Our target is a lysozyme from Sternorrhyncha: MMRDPSGQRFLTCAAAAVLLLIASWSSTTTTAGRYVSNLNGNCIRCLCYASTLCNMTVGCLRGYCGPYYLYRDYWREAGQLVLPDDDPDRDQAFVDCALNVECAQKVVENYMVKWGRDCNKDGVTDCDDYARIHFNGREDCSAIENTNFWRRYETCRPVNNRGKFN

Our starting binder is a nanobody, numbered sequentially along its chain: QVQLVESGGGSVQAGGSLRLSCAASGSIFKYYDMGWYRQAPGKQRELVAAIYRFGSTEYADFVKGRFTISRDNAKNTVYLQMNSLKPEDTAVYYCKAIRSDFVVGESEEEYWGQGTQVTVSS

A model of the two together, with the target as the first chain:
Amino acid sequence: MMRDPSGQRFLTCAAAAVLLLIASWSSTTTTAGRYVSNLNGNCIRCLCYASTLCNMTVGCLRGYCGPYYLYRDYWREAGQLVLPDDDPDRDQAFVDCALNVECAQKVVENYMVKWGRDCNKDGVTDCDDYARIHFNGREDCSAIENTNFWRRYETCRPVNNRGKFN
Amino acid sequence: QVQLVESGGGSVQAGGSLRLSCAASGSIFKYYDMGWYRQAPGKQRELVAAIYRFGSTEYADFVKGRFTISRDNAKNTVYLQMNSLKPEDTAVYYCKAIRSDFVVGESEEEYWGQGTQVTVSS
């Protein structure tokens, strides 16, 4: 259960030296964006719907692959998840994961663990924020209300959560 | 609505270079996949190069290695650097923009520029 989060060598009996090593660990280096409240099954389905109408037969087009319309940099920034026994350094590992709905969903979930935040500054992090991040990528919280992606997202979202936020 | 304006065309000797530019206005450029097409007299319009929203590129077989497509989202502009030009490259070159969030079964939003003439002399 106890894990060494940094991969640095520690000597357990060097507790006196730990004070200096603790200073090098003073910043939280971890999954600071791991709080993914409101990233529920309904939200994930709406991201899929907004992306491709959840089309399970879409291949790759213009560098986007699968029902979540993933691209290689998105997959890389989500941790390069792969199908069982695959190799993330294999060129087709991205494509094979993105075309598999279960693998692609995990990529989206990991992306939001890492990069999810309150993009629209309404005081909560919810699916409206994840939709912006999914469409724009991790660094761009620009409004997307004028996009076809958002129109599809809203069609899915209002039916499931009218008067409530994710 | 996106409006596209090409520039940088003209006449050049075989072996020369030109740089085409396509300036976009109206909608948010960064959400578009961009491409260059060409049409010689009596021929169908054909893809030359594309650059997708997040940076991947595609080139037609006949121009790969001689041309480079690039984009500058801050300037709402896509470029085509054309080197080692041949007389066969003579055509009207068109810029195309299409929404990256297009899905099969929905109306496709695509926009074309007016074209810029490229003429390569022997």
């Amino acid at each position: 259960m106890m894990r060494d989060p940094s991969g640095q060598r520690f000597l357990t009996c060097a507790a006196a030296a730990v004070l200096l090593l603790i200073a090098s660990w003073s910043s939280t280096t971890t999954t600071a964006g791991r709080y993914v409240s409101n990233l529920n099954g309904n939200c994930i389905r709406c991201l899929c719907y907004a992306s491709t109408l959840c089309n399970m037969t879409v291949g790759c087009l213009r560098g986007y692959c699968g029902p979540y319309y993933l691209y290689r940099d998105y997959w890389r920034e989500a941790g390069q998840l792969v199908l069982p026994d695959d190799d993330p350094d294999r060129d087709q590992a991205f494509v094979d994961c993105a075309l598999n709905v279960e693998c692609a969903q995990k990529v989206v979930e990991n992306y939001m663990v890492k990069w999810g935040r309150d993009c629209n500054k309404d005081g909560v992090t919810d699916c409206d924020d994840y939709a912006r991040i999914h469409f724009n990528g991790r660094e761009d919280c620009s409004a997307i209300e004028n996009t076809n992606f958002w129109r599809r997202y809203e069609t899915c979202r209002p039916v499931n959560n009218r008067g409530k936020f994710n | 609505q996106v409006q596209l304006v090409e520039s940088g065309g003209g006449s050049v000797q075989a072996g020369g270079s030109l740089r085409l530019s396509c300036a976009a206005s109206g909608s948010i450029f960064k959400y578009y996949d961009m491409g260059w097409y060409r049409q010689a007299p009596g021929k169908q319009r054909e893809l030359v190069a594309a650059i997708y929203r997040f940076g991947s590129t595609e080139y037609a077989d006949f121009v790969k290695g001689r041309f480079t497509i690039s984009r500058d989202n801050a300037k709402n502009t896509v470029y085509l650097q054309m080197n080692s030009l041949k007389p066969e490259d003579t055509a009207v070159y068109y810029c195309k923009a299409i929404r990256s969030d297009f899905v099969v079964g929905e109306s496709e939003e695509e926009y074309w520029g007016q074209g810029t003439q490229v003429t390569v002399s022997s």

Every structure and binding effect here is a computed prediction that only experiment could confirm.

We begin with aspartate in place of the binder's Tyr52 and asparagine in place of its Asp101, and the sequence containing both is predicted to bind far more loosely. In the starting design, Tyr52 in CDR2 rests against the target's Arg62. Asp101 in CDR3 lies against target Phe135 and Asn148, hydrogen-bonds to the backbone of Asn148 and Phe149, and uses its own backbone to bond with Arg152. The variant cannot be placed reliably on the target. Asparagine keeps aspartate's shape without its charge, which may weaken those bonds, but either substitution could be responsible. The starting design remains our incumbent, the best so far.

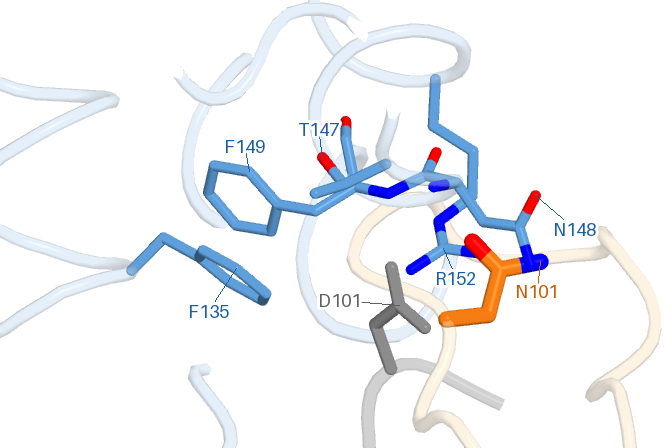
Asparagine in place of Asp101, laid onto the earlier pose near target Phe135, Asn148 and Phe149, with the old side chain gray, the new one orange and target residues blue. The close-ups each come from a single predicted structure, whose polar contacts are dashed; the text follows the consensus of the predictions, so the two can differ.

Applied to this binder, glutamate in place of Phe54 is predicted to be highly detrimental. This CDR2 ring sits against the target's Tyr64 and Tyr71, and with glutamate no dependable binding arrangement emerges. The likely lesson is that these tyrosines favor a broad nonpolar partner over a charge that prefers water. We keep Phe54.

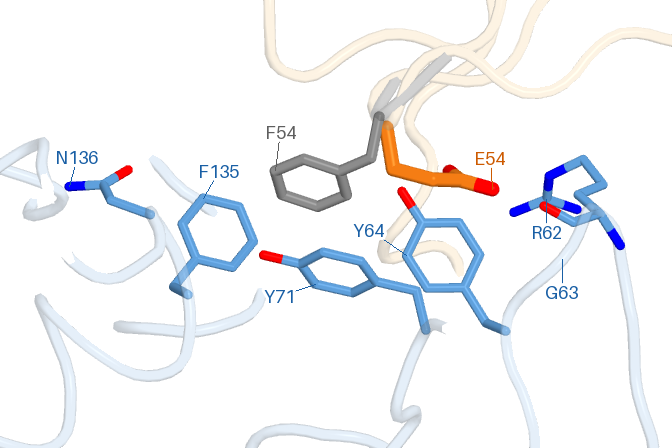
Glutamate in place of Phe54, laid onto the earlier pose near target Tyr64 and Tyr71.

For leucine in place of Tyr31, in CDR1, the model expects binding to hold. Leucine meets the target's Phe135 and Thr147 just as tyrosine does, which suggests that neither the ring nor its hydroxyl is essential. With no clear gain, the incumbent stays.

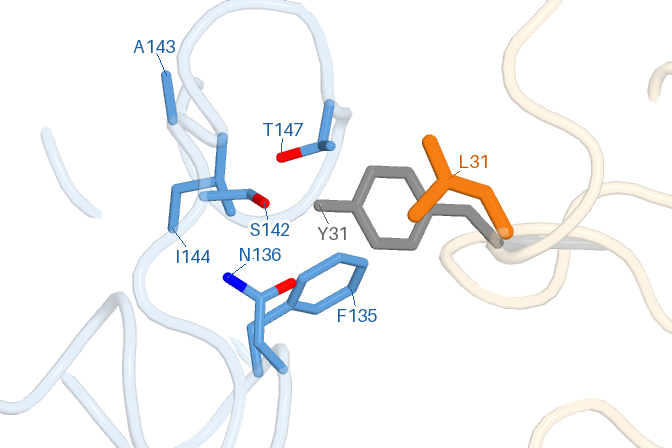
Leucine in place of Tyr31, near target Phe135 and Thr147.

With serine in place of Asp33 and arginine in place of Phe102, predicted binding is weaker. Asp33 in CDR1 forms a salt bridge with the target's Arg62, whereas the short, neutral serine finds no lasting partner. In CDR3, Phe102 only grazes target Arg62 and Tyr69, and its replacement gains a hydrogen bond to target Asn148. The lost salt bridge may outweigh that bond, though this round cannot separate the effects. Neither substitution is kept.

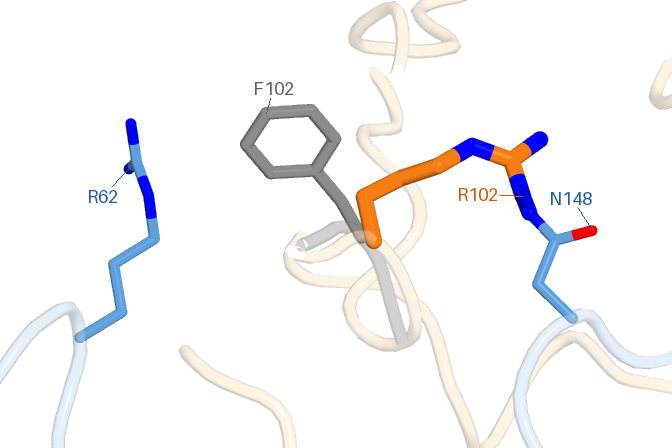
Arginine in place of Phe102, near target Arg62 and Asn148.

The sequence containing leucine in place of Asp101 is expected to bind much more loosely. Aspartate's hydrogen bonds to the target backbone at Asn148 and Phe149 are impossible for a hydrocarbon side chain, and the variant settles into no convincing position. Because this substitution comes alone, we can infer that Asp101 is a polar anchor. The incumbent stands.

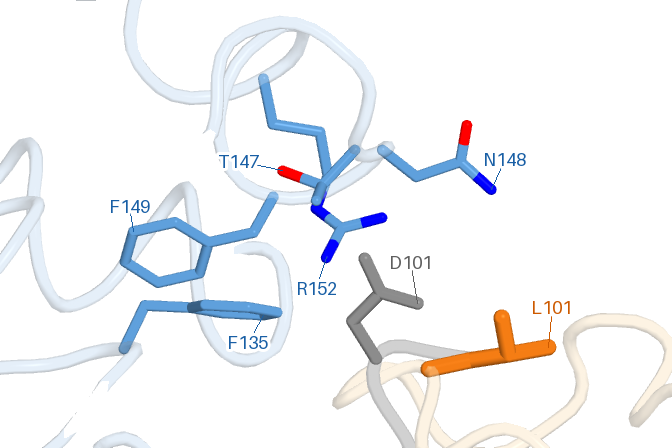
Leucine in place of Asp101, near target Phe135, Asn148, Phe149 and Arg152.

Applied together, arginine in place of Tyr31 and isoleucine in place of Tyr52 are predicted to benefit binding. Arg31 gives up the target's Phe135, keeps Thr147 and adds a hydrogen bond to the backbone of Ala143. Ile52 retains contact with target Arg62 and also reaches Tyr64 and Tyr71. A compact, branched side chain may fit against those rings better than tyrosine does, although the credit belongs to the pair. This becomes the incumbent.

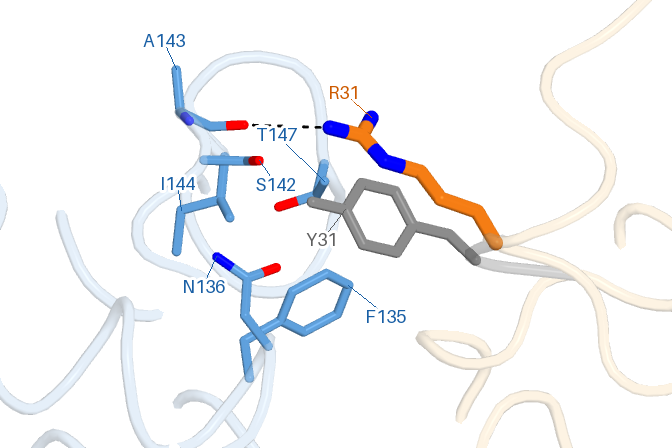
Arginine in place of Tyr31, near target Phe135, Ala143 and Thr147.

For tyrosine back in place of Ile52, with glycine in place of Phe102, the model expects binding to fall sharply. Tyr52 keeps only target Arg62, losing Tyr64 and Tyr71, while Gly102, like the phenylalanine, makes just glancing contacts. The whole binder shifts. Its Asp33 loses the salt bridge to target Arg62, and its Asp101 trades contact with target Phe135 and the Asn148 backbone for new bonds to Tyr69 and Arg152. Glycine may loosen CDR3, compounding the lost packing. We keep the incumbent.

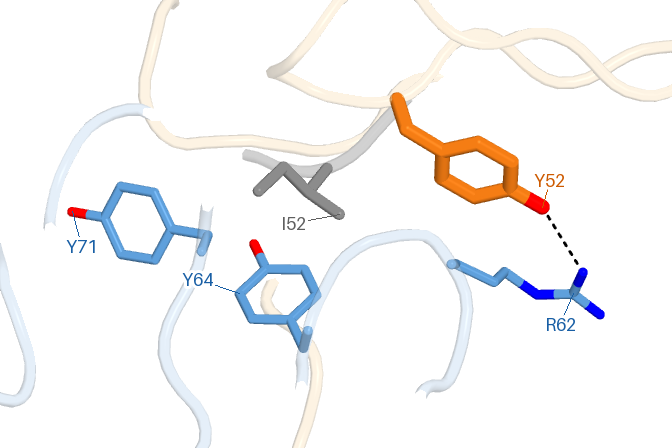
Tyrosine in place of Ile52, near target Arg62, Tyr64 and Tyr71.

With methionine in place of Arg31 and glutamine in place of Tyr59, computed binding is about the same. Met31 leans on the target's Phe135 where arginine engages Ala143 and Thr147, plausibly an even exchange. Position 59, in CDR2, has no persistent contact with either side chain. Neither substitution goes forward.

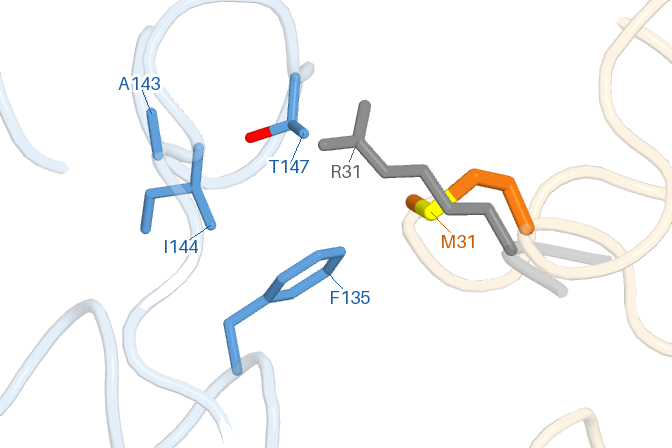
Methionine in place of Arg31, near target Phe135, Ala143 and Thr147.

The sequence containing proline in place of Val104 is predicted to bind more tightly. Valine, in CDR3, only brushes the target's Val58 and Leu61, while proline nestles against both. The backbone of binder Ser100 also gains a hydrogen bond to target Arg62. Proline's ring restricts the backbone, so it may hold the loop in a useful shape while covering this hydrophobic patch. Pro104 joins the incumbent.

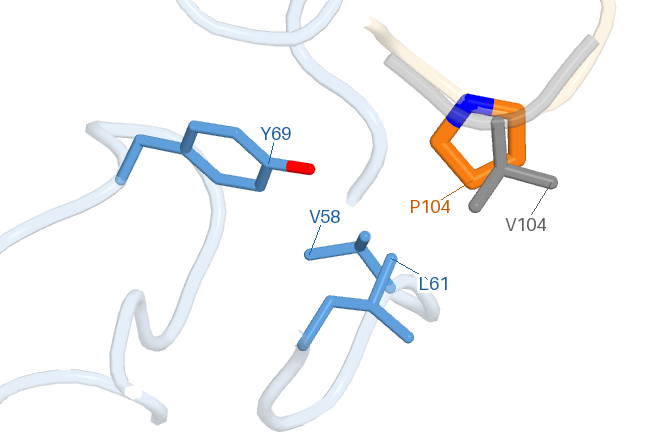
Proline in place of Val104, near target Val58, Leu61 and Tyr69.

Applied to this incumbent, glutamate in place of Ile52 and valine in place of Phe102 are predicted to be very harmful to binding. Isoleucine contacts the target's Tyr64 and Tyr71, but glutamate keeps only Tyr64. Val102 preserves a backbone hydrogen bond to target Tyr69 and adds one to Arg62, and binder Lys30 gains a bond to target Ser142. Those additions do not rescue the pair, perhaps because a charge beside the tyrosines is costly. Both substitutions are dropped.

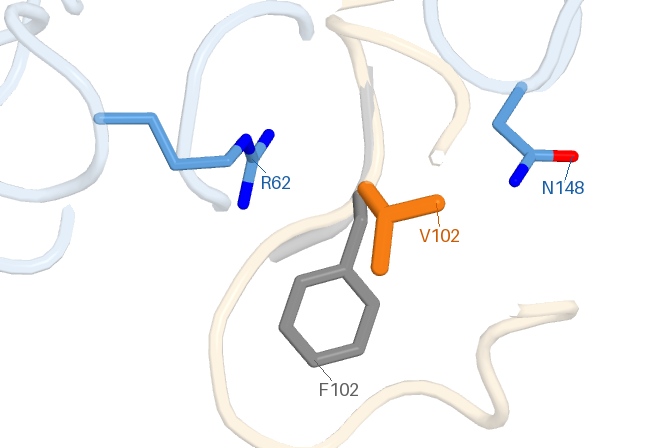
Valine in place of Phe102, near target Arg62 and Asn148.

For lysine in place of Arg31 and tyrosine in place of Glu106, the model expects binding to fall. Arg31 engages the target's Ala143, Asn146 and Thr147, whereas lysine merely skims Asn146. Glu106 in CDR3 forms salt bridges with target Arg151 and Arg152, which the neutral tyrosine exchanges for a faint touch on Leu53. Backbone bonds from binder Ser100 and Phe102 also disappear. Lost charge pairing is a plausible contributor, and the incumbent stays.

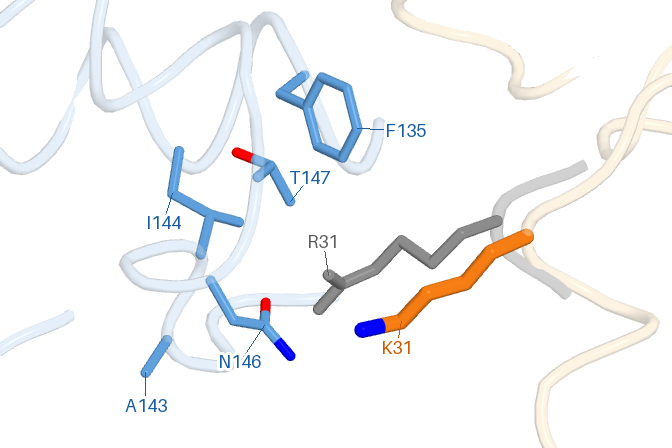
Lysine in place of Arg31, near target Ala143, Asn146 and Thr147.

With leucine in place of Ser100 and aspartate in place of Val103, both in CDR3, modelled binding is far weaker. Leu100 meets the target's Tyr64 and Tyr69 but lacks serine's backbone bond to Arg62. Asp103 gains a salt bridge to target Arg152 while abandoning valine's contacts with Thr52 and Leu53. Between them, binder Asp101 loses its hold on target Phe135 and the Phe149 backbone. The new salt bridge seems poor compensation for a disturbed anchor, and we keep neither substitution.

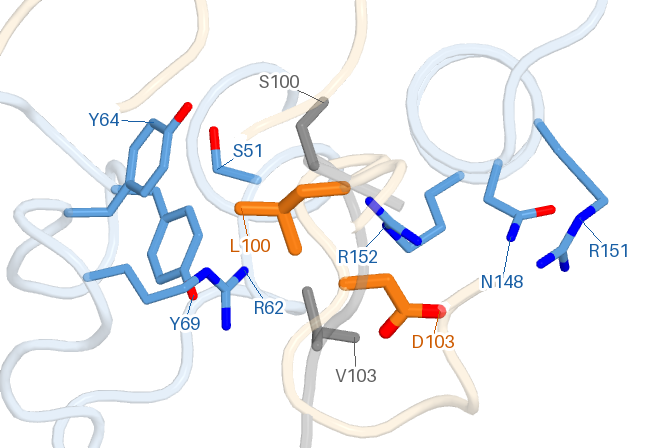
Aspartate in place of Val103 and leucine in place of Ser100, near target Arg62, Tyr64, Tyr69 and Arg152.

The sequence containing tryptophan in place of Phe54 and serine in place of Asp101 is expected to bind more loosely. The larger ring keeps the target's Tyr64 and Tyr71 but exchanges Asn136 for Asp73. Of aspartate's contacts, serine retains only the backbone bond to target Arg152. The binder moves, its Arg31 changes partners, and its Asp33 loses the salt bridge to target Arg62. This fits an anchoring role for Asp101, though tryptophan's bulk may contribute. The incumbent is unchanged.

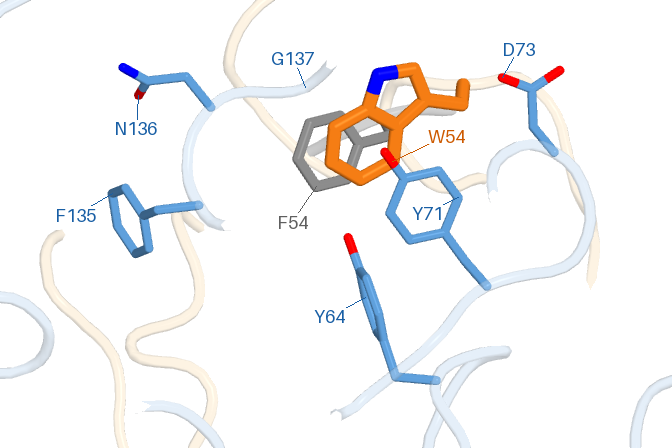
Tryptophan in place of Phe54, near target Tyr64, Tyr71, Asp73 and Asn136.

Applied alone, lysine in place of Ser56 is predicted to be neutral for binding. This CDR2 serine just reaches the target's Asp73, yet lysine forms no stable contact despite its complementary charge, perhaps remaining in water. Elsewhere, binder Lys30 gains a bond to target Ser142, and binder Ile52 loses target Tyr71. We stay with serine.

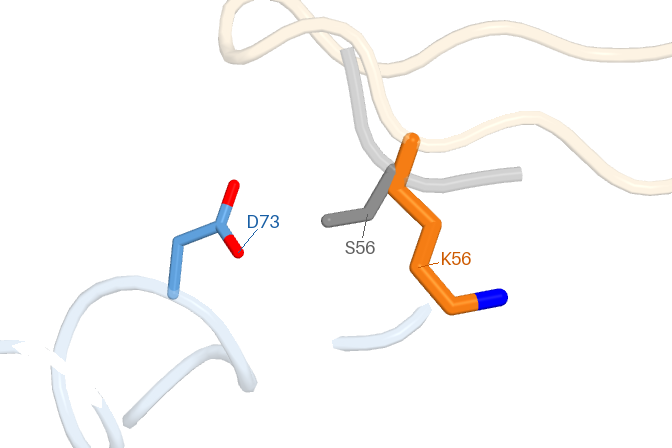
Lysine in place of Ser56, near target Asp73.

For glutamate in place of Asp33 and tyrosine in place of Phe54, the model expects binding to fall steeply. Glu33 keeps aspartate's contacts with the target's Tyr64 but loses the salt bridge to Arg62. Tyr54 preserves the ring's packing and adds a hydrogen bond to the target backbone at Phe135. Meanwhile, binder Ser100 loses its bond to target Arg62, and binder Asp101 lets go of target Phe149. Both substitutions look conservative, so the geometry here appears exacting. Neither is retained.

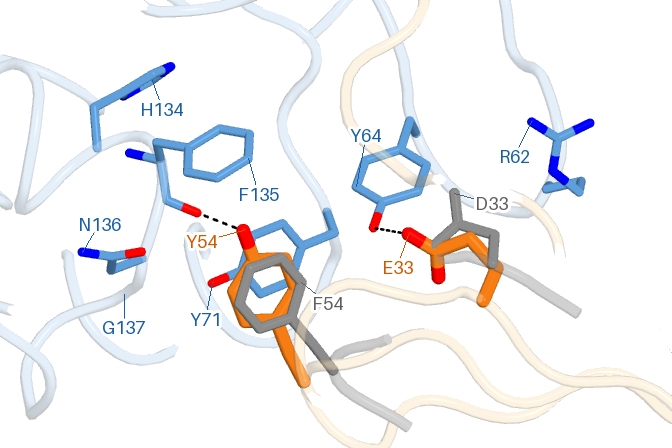
Tyrosine in place of Phe54 and glutamate in place of Asp33, near target Arg62, Tyr64, Tyr71 and Phe135.

With threonine in place of Ile28 and isoleucine in place of Arg31, both in CDR1, predicted binding is stronger. Position 28 goes from a marginal touch on the target's Asn146 to no sustained contact. Ile31 surrenders arginine's contacts with target Ala143, Asn146 and Thr147 and settles against Phe135, while binder Arg53 gains a hydrogen bond to target Asn136. Leucine and methionine also reach Phe135 in rounds that bring no gain, so that contact alone cannot explain this one. Isoleucine's shape or Thr28 may matter, and both enter the incumbent.

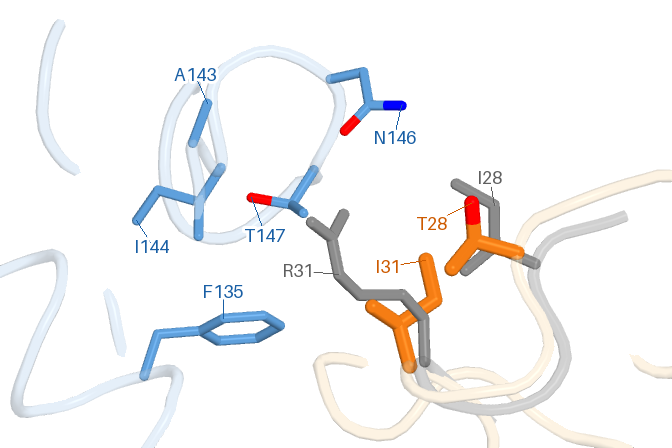
Isoleucine in place of Arg31 and threonine in place of Ile28, near target Phe135, Ala143, Asn146 and Thr147.

The sequence containing glutamine in place of Phe54 and valine in place of Asp101 is predicted to bind far more loosely. Gln54 keeps the ring's neighbors and adds hydrogen bonds to the target's Tyr64 and Phe135 backbone. Val101, however, loses aspartate's entire network and scarcely reaches target Tyr69, and binder Asp33 loses its salt bridge to target Arg62. The missing anchor is a likely cause, though it is not isolated here. The incumbent stands.

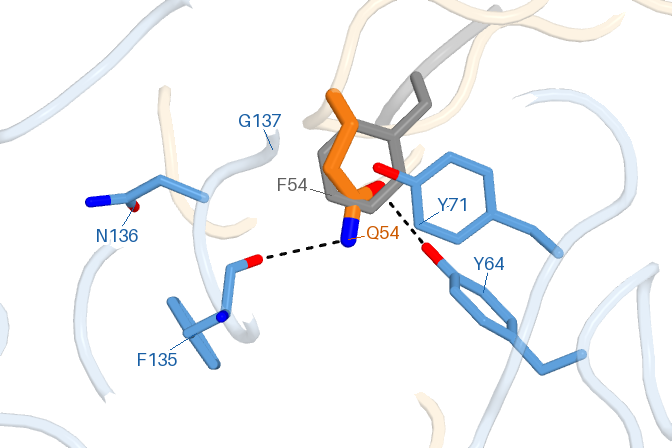
Glutamine in place of Phe54, near target Tyr64, Tyr71, Phe135 and Asn136.

Our best design overall carries Thr28, Ile31, Ile52 and Pro104. Its interface is modelled with confidence, and it is predicted to bind far better than the start.

Here is its sequence: QVQLVESGGGSVQAGGSLRLSCAASGSTFKIYDMGWYRQAPGKQRELVAAIIRFGSTEYADFVKGRFTISRDNAKNTVYLQMNSLKPEDTAVYYCKAIRSDFVPGESEEEYWGQGTQVTVSS

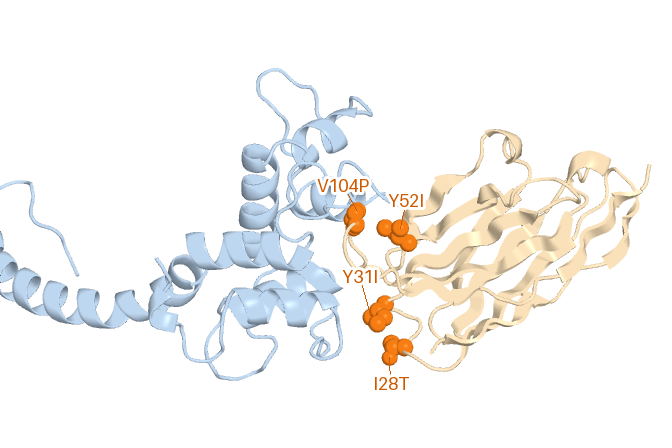
The whole final complex, with the target pale blue, the binder pale orange and the side chains that differ from the start as orange spheres.

So what does this target want from a binder? The predictions favor precisely placed acids: Asp101 against the target backbone at Asn148 and Phe149, Asp33 paired with target Arg62, and Glu106 with target Arg152. The evidence is firmest for Asp101, since the others change only in paired substitutions. The binder's basic Lys30 and Arg53, never varied, add contacts with target Asp140 and Ser142, and with target Phe135 and Asn136, respectively.

The predictions also favor well-fitted nonpolar side chains: Ile52 and Phe54 against target Tyr64 and Tyr71, Val103 beside target Thr52, and Pro104 over target Val58 and Leu61. Binder position 31 is more tolerant, with isoleucine against target Phe135 in the best design. They argue against replacing Asp101, putting acids at binder positions 52 or 54, or assuming that a longer acid will serve at 33. And they warn against accepting a new hydrogen bond or salt bridge when it comes at the expense of those anchors.